How do you cover the greasy side chains on a protein's surface without burying their charged and polar neighbours unpaired? That was the problem at this site on a sulfurtransferase TusA family protein from a Deltaproteobacteria bacterium, and the binder was a nanobody. All structures and binding effects here were predicted, and none were measured.

Target sequence: MSNSSPSSLPPTSWSPGDESLDLTGETCPFTFVRTRIALEALPIGGVLRVIVDHEPAVRNIPRSAREWGQEVLAVTVLAEQRWAIDLVRLVR

Starting nanobody: DVQLQESGGGLVQAGGSLRLSCAASGSLSSFKLVGWWRQAPGKEREFVARIKSDGNIRLADSVKGRFTISIDSAENTLALQMNRLKPEDTAVYYCFAARISGYWGQGTQVTVSS

Folding the sequences together gives this model.
């Protein structure tokens, strides 16, 4: 719960957003709603790892992120019915 | 950790050209995405161009037709060719590379005078 710094500042030594958002137990459309809020909190270039166990989110989050103008770095199977989706904030 | 170093910035008259390069301490082919962002005084850093590992290229609308992004695998450098430069292109340009985490260069100043 700590460290929720706002992403409003010009970073001189920006650290990668090693932010993880655990959405296990969530279903669409709330999986993307929460993903969007989290990614908007990161600075431009920030990287967010989203963990889901809802299979439709594995297609829906990447598609919606790209339609929004952001980028998907990877989708990784972590375990049966558990995936990581890595996103980068390209634009505002 | 990966280090990125930009070069090629400078002062140029409007309508001119500059070529930026970004050298990386690790192989650029190891990243899922490499690209360029820029930041003008008093503004937020904004996207300019990127290449994904599959070769897919995206450019910001404001630079389409004027800027070209490329990778020189022999030199292990990311390049940004900037043509028909305008004063509004004035900014510090940053190289960016990402796989699980993102890495930024230190930036190179580009100033376009009218």
């Amino acid at each position: 719960m700590s460290n929720s710094s706002p992403s409003s500042l010009p970073p001189t030594s920006w650290s990668p957003g090693d932010e993880s958002l655990d959405l296990t137990g969530e279903t669409c459309p709330f999986t993307f709603v929460r993903t969007r809020i989290a990614l908007e909190a990161l600075p431009i270039g920030g990287v967010l790892r989203v963990i889901v166990d809802h299979e439709p989110a594995v297609r829906n989050i990447p598609r919606s992120a790209r339609e929004w103008g952001q980028e998907v770095l990877a989708v990784t199977v972590l375990a049966e019915q558990r995936w990581a989706i890595d996103l980068v904030r390209l634009v505002r | 950790d990966v280090q990125l170093q930009e070069s090629g910035g400078g002062l140029v008259q409007a309508g001119g050209s500059l070529r930026l390069s970004c050298a990386a301490s690790g192989s650029l082919s190891s990243f899922k995405l490499v690209g360029w962002w820029r930041q003008a005084p008093g503004k937020e850093r904004e996207f300019v161009a990127r290449i994904k590992s599959d070769g897919n290229i995206r450019l910001a609308d404001s630079v389409k037709g004027r800027f070209t992004i490329s990778i020189d695998s022999a030199e292990n450098t990311l390049a940004l060719q900037m043509n028909r430069l305008k004063p509004e292109d004035t900014a510090v340009y940053y190289c960016f590379a990402a796989r699980i985490s993102g890495y930024w260069g230190q930036g190179t100043q580009v100033t376009v005078s009218s």

Numbering is sequential along each chain, not an antibody scheme. In the starting model, the nanobody's framework residues W37 and F47 rested against the target's L90, and its E44 paired with the target's R92. In CDR2, R50 and K52 formed salt bridges with the target's E71. Each variant was made from the template, meaning the best design so far.

The L33N and K52H changes were predicted to hurt binding badly. L33, in CDR1, had lain against the target's E71 and L73, and the variant could not be placed reliably. Asparagine made a greasy contact polar, while mostly uncharged histidine was a poor substitute for lysine opposite E71. Either could have been responsible.

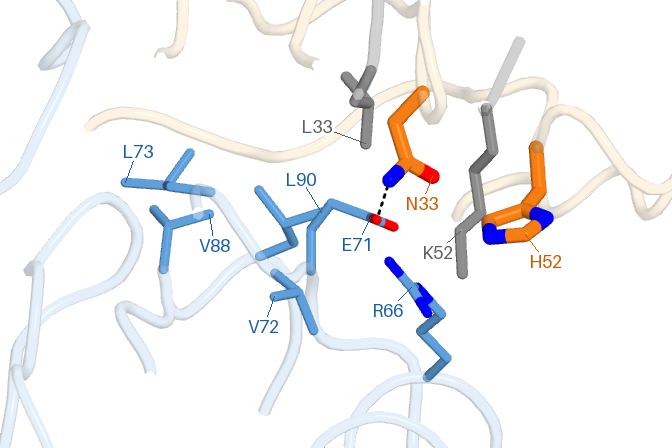
L33N and K52H near target R66, E71 and L73, with old side chains gray, new ones orange and target residues blue. Dashes in these pictures mark polar contacts in a single prediction; only those that persist from model to model count as bonds in the text.

Judged against the template, the L33Y/R58S variant's predicted hold on the target was looser. Its position was uncertain. Tyrosine may have been too bulky for the leucine's space, and serine probably lacked the reach of R58, in CDR2, which had hydrogen-bonded to the backbone of the target's G69.

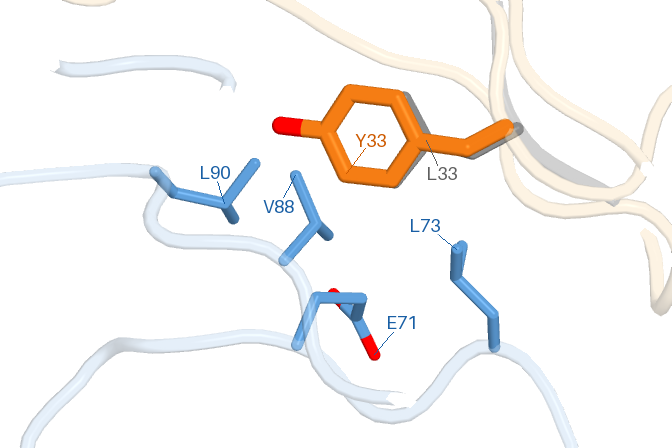
L33Y overlaid on the earlier pose, near target E71, L73 and L90.

Swapped into the template, L33N, F96W and R99Y impaired modelled binding. In CDR3, F96 had covered the target's G45 and V88, while R99 only grazed its L73. No dependable complex emerged, so the polar asparagine could not be separated from the new rings as a cause.

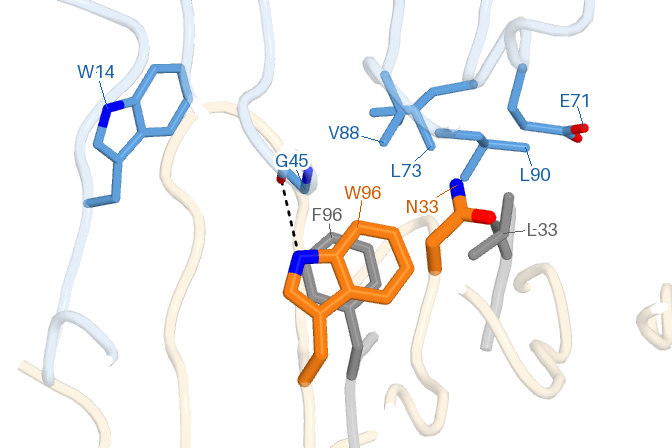
L33N and F96W near target G45, L73 and V88.

Under L33P and F96R, the computed interface became much weaker. No binding mode stood out. Proline could have distorted CDR1, and arginine put a charge where a ring had met the target's nonpolar G45 and V88.

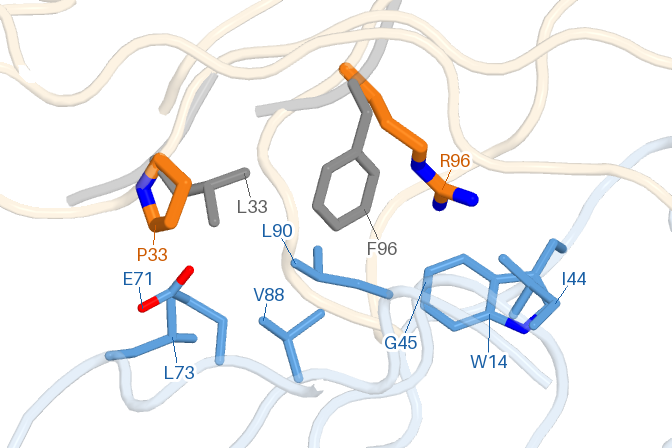
L33P and F96R overlaid on the earlier pose, near target G45, L73 and V88.

The K32R/R99S variant's predicted affinity probably stayed level with the template. K32, in CDR1, had leaned on the target's L73. Arginine kept that contact, reached A74 and hydrogen-bonded to the L73 backbone, while S99 remained peripheral. However, the nanobody's W37 lost its hydrogen bond to the target's L90 backbone, perhaps cancelling the gain.

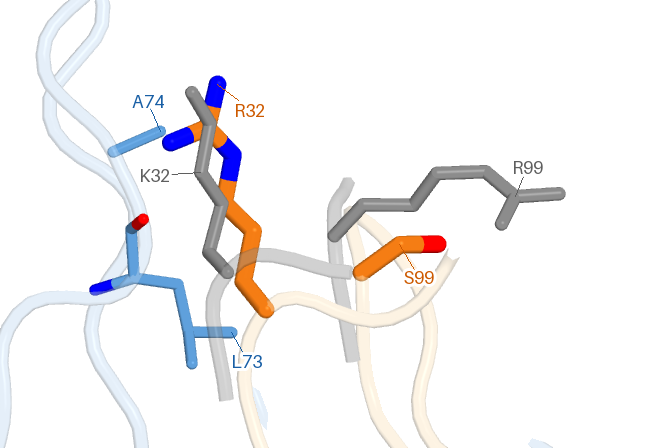
K32R and R99S with target L73 and A74.

In the R58N/F96T/G102F variant, predicted recognition of the target was poorer than in the template. The complex was poorly defined. Shorter residues replaced those meeting the target's G69 and V88, and a ring replaced CDR3's G102, which had skimmed the target's W14 and V47. Lost contact and crowding were both plausible.

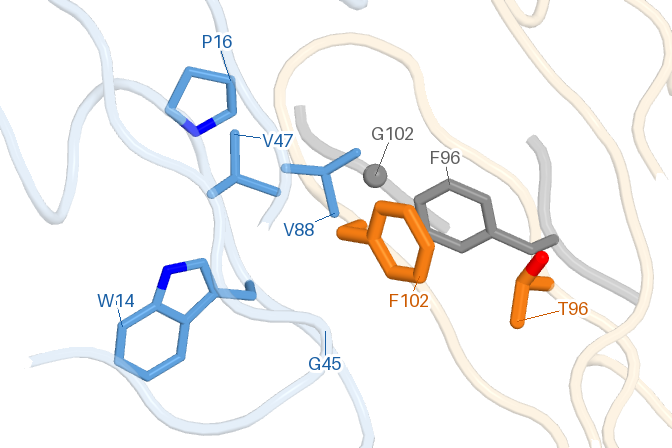
G102F and F96T near target W14, G45, V47 and V88.

The I100F change was neutral for predicted binding. This CDR3 isoleucine had brushed the target's V47. The pose shifted, and the nanobody's E44 settled against the target's R92, but the ring only skirted the target's D18, V47, R49 and D86. That mostly charged patch probably offered it little.

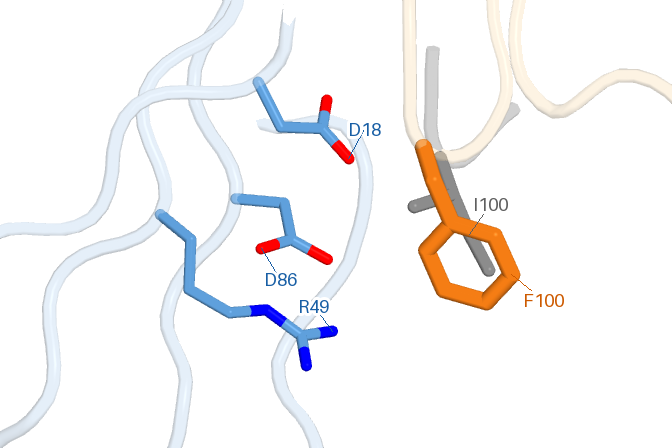
I100F with target D18, R49 and D86.

The L33T variant's modelled hold was far looser than the template's. With no credible placement, the new contacts were unknown, but this time position 33 had changed alone. Threonine shortened the side chain and brought a hydroxyl toward the target's L73, where it may have lacked a partner.

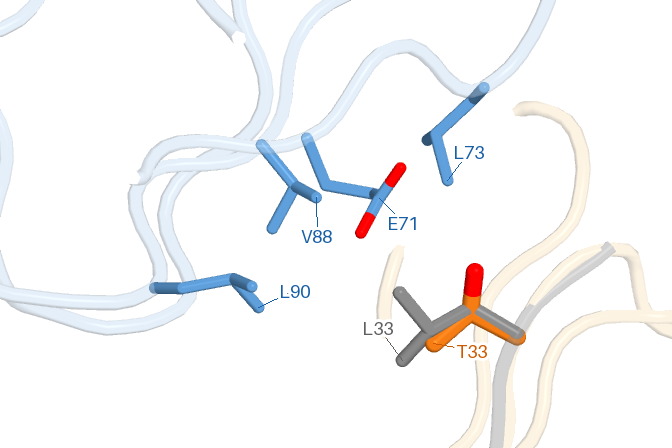
L33T overlaid on the earlier pose, near target E71, L73 and L90.

Introduced together, K32Y, F96K and S101F impaired predicted binding. S101, in CDR3, had lightly touched the target's P16 and V47. The model did not settle on an arrangement. Lysine facing the target's V88 was a reasonable suspect, though either added ring might also have fitted poorly.

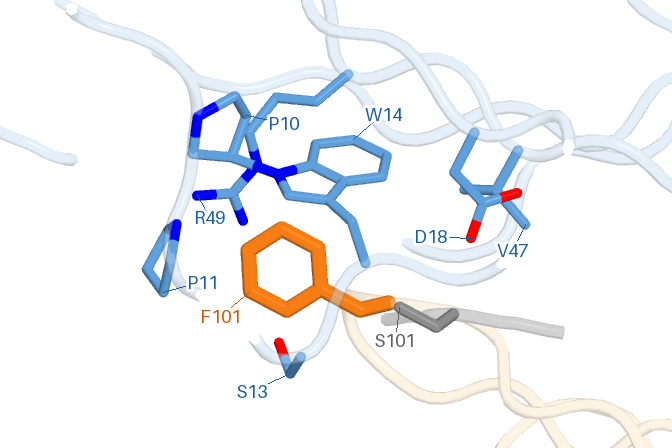
S101F near target W14, D18, V47 and R49.

With R58S, R99Y and G102I, the predicted interface became weaker. The binding geometry was unresolved. Serine presumably gave up the hydrogen bond to the target's G69, and branched isoleucine may have crowded the space beside its W14 and V47.

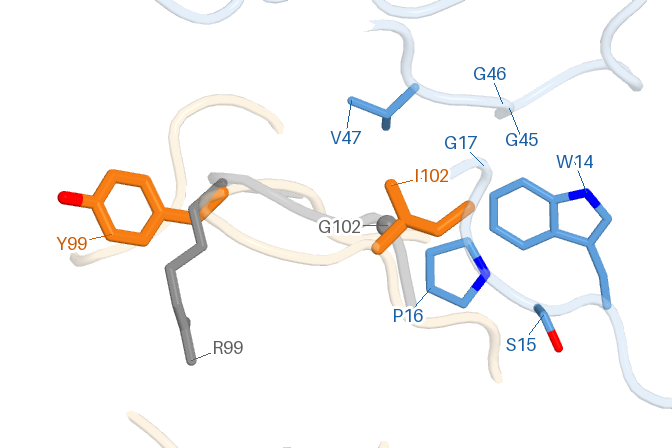
G102I and R99Y overlaid on the earlier pose, near target W14, G45 and V47.

The F96L/R99Y/G102S variant's computed affinity probably rose above the template. L96 kept contact with the target's G45 but let go of V88, and Y99 merely brushed V47 and L73. Where glycine had hardly engaged, S102 made a main-chain hydrogen bond with the target's W14 and also bonded to the G45 backbone. A small hydroxyl suits such exposed backbone, although this variant did not isolate its effect. The nanobody's E44 also gained contact with the target's R92. This became the template.

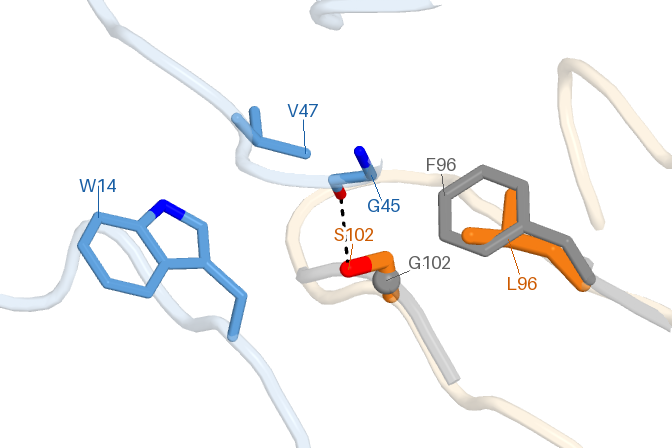
G102S and F96L with target W14, G45 and V47, the old binder overlaid on the new pose.

With the reversions Y99R and S102G, modelled recognition was far poorer than in the new template. No trustworthy complex remained, so F96L alone could not sustain the gain. Since Y99 had made so little contact, losing the serine's bonds to the target's W14 and G45 was the likelier cause.

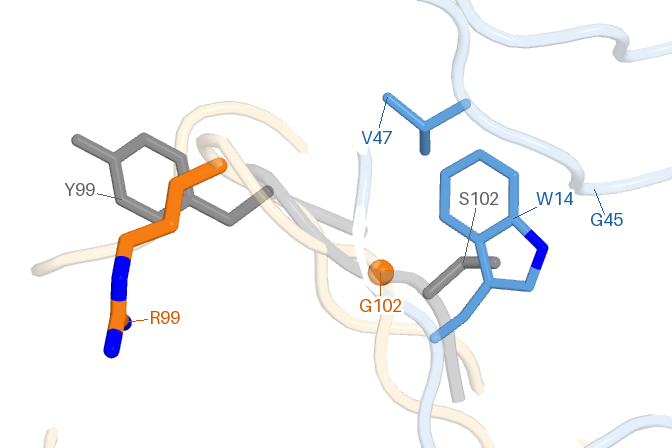
S102G and Y99R near target W14, G45 and V47.

The R50L, L96F and Y99F changes were together neutral for predicted binding. L50 gave up the salt bridge with the target's E71 and only grazed L90. F96 regained the target's V88, and F99 stayed marginal. Either the salt bridge mattered little or the restored ring offset its loss.

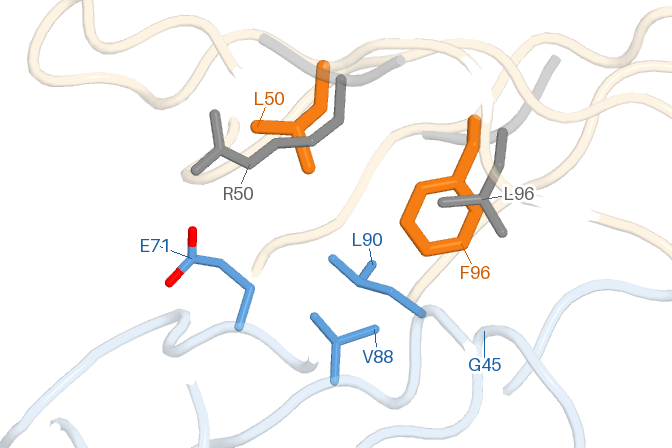
L96F and R50L with target G45, E71, V88 and L90.

Against the template, the L96N variant's predicted hold was much looser. Leucine had sat on the target's G45, and its replacement left no convincing pose. Because asparagine is similar in size, polarity was the likely problem, consistent with leucine and phenylalanine both being tolerated here.

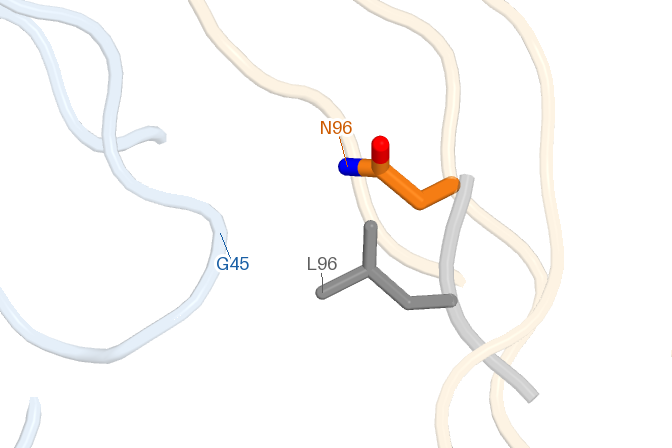
L96N near target G45.

Swapped into the template, L33V boosted predicted binding. Leucine had contacted the target's E71, L73 and L90, whereas valine kept only L90. The nanobody shifted, bringing framework W104 against the target's T12 and G45. CDR2 lost the R50 salt bridge and K52's close contact with the target's E71, along with R58's hydrogen bond to G69.

The smaller side chain may have allowed a better overall seating. Valine is shaped like threonine, so the contrast with L33T suggested a need for nonpolar character, though the templates differed. L33V was carried forward.

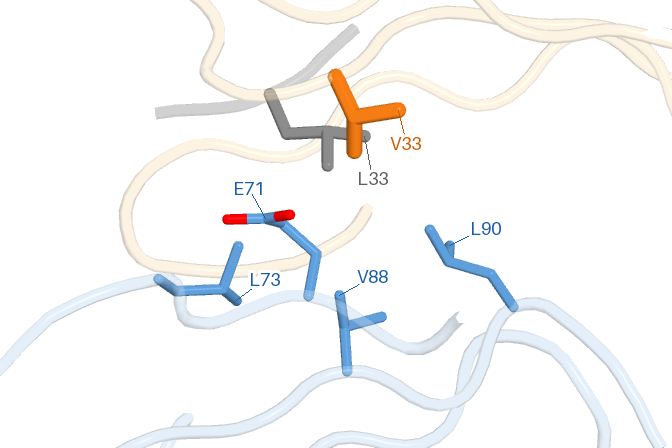
L33V with target E71, L73, V88 and L90.

Under R58Y, Y99H and Y103F, the modelled interface became far weaker. The nanobody could not be positioned with confidence. R58 and Y99 had by then been marginal, but Y103, in CDR3, had rested on the target's S13. Losing its hydroxyl beside that polar residue may have mattered, but the old contacts did not single out a cause.

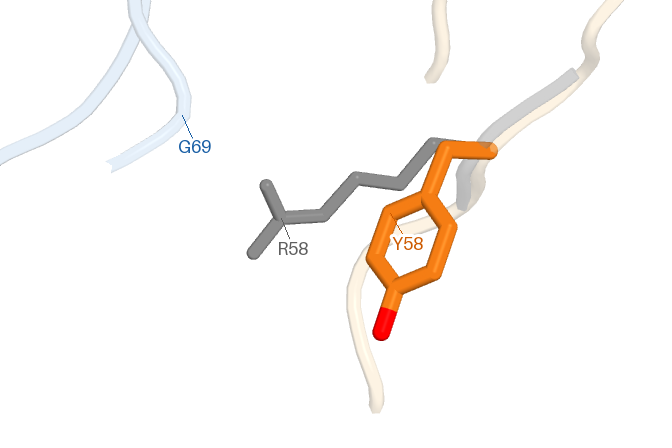
R58Y overlaid on the earlier pose, near target G69.

The Y99R/I100F variant's predicted affinity probably rose above the template. The contacts did not explain why. Arginine grazed the target's L73 as tyrosine had, and phenylalanine only brushed P16 and L73, where isoleucine had sat against P16. Both changes entered the template. With R99 now tolerated, the earlier double reversion pointed more clearly to S102.

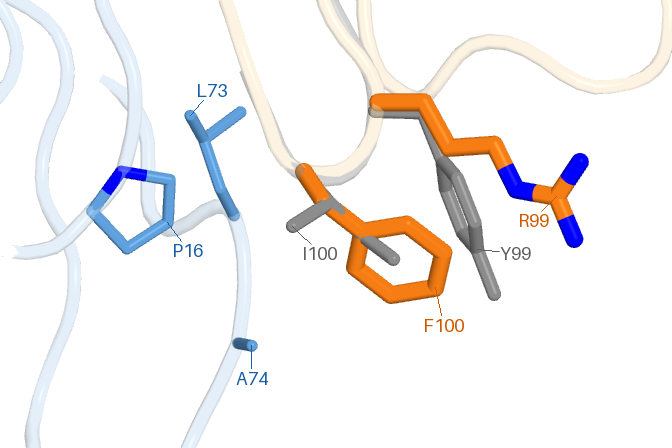
I100F and Y99R with target P16, L73 and A74.

In the S101E/S102N variant, computed recognition was much poorer than in the template. S101 had been nestled against the target's S15, hydrogen-bonding to it and to the W14 backbone, while S102 bonded to the W14 and G45 backbones. The variant had no reliable pose. Both replacements could form hydrogen bonds, so their extra length, or the glutamate's charge, probably spoiled a close fit.

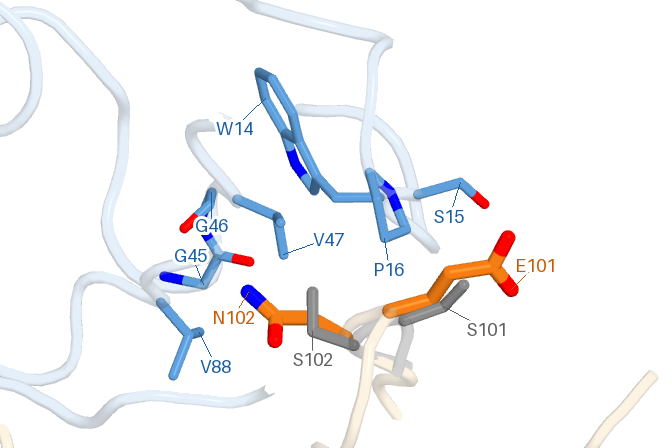
S102N and S101E overlaid on the earlier pose, near target W14, S15 and G45.

The S101L change hurt predicted binding. Leucine still lay against the target's S15 but lost the hydrogen bonds to S15 and W14. Nonpolar contact apparently could not replace the hydroxyl.

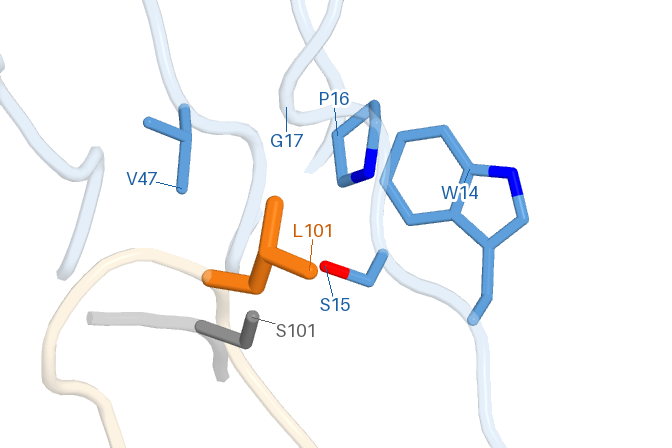
S101L with target W14, S15 and P16.

The best design was therefore the template made with Y99R/I100F. It differed from the start by L33V, F96L, I100F and G102S, and was predicted to bind far better, with moderate confidence in its interface.

Final nanobody: DVQLQESGGGLVQAGGSLRLSCAASGSLSSFKVVGWWRQAPGKEREFVARIKSDGNIRLADSVKGRFTISIDSAENTLALQMNRLKPEDTAVYYCLAARFSSYWGQGTQVTVSS

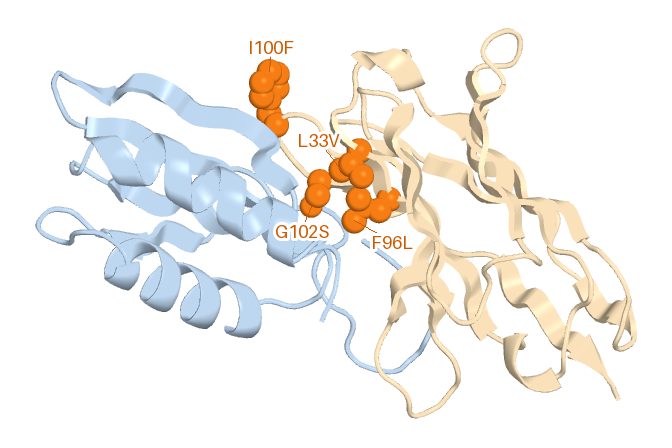
The final complex, with the target pale blue, the nanobody pale orange and side chains that differ from the start as orange spheres.

For this target, the predictions favored a nonpolar core bordered by short-range hydrogen bonds. The nanobody's W37, F47 and W104 covered the target's I44, G45, L90 and V91, while its E44 and K52 paired with the target's R92 and E71. Those framework residues were never varied, so their roles rested on the models alone. Along the target's T12 to S15 loop, the favored arrangement was small hydroxyl side chains at nanobody positions 101 and 102, followed by Y103 against the target's S13 and W104 bonding to the T12 backbone.

The predictions also favored compact, nonpolar valine at nanobody position 33 and leucine or phenylalanine at 96, while 99 accepted varied side chains. They argued against polar residues at 33 or 96, and against replacing the serines at 101 and 102 with anything bulkier.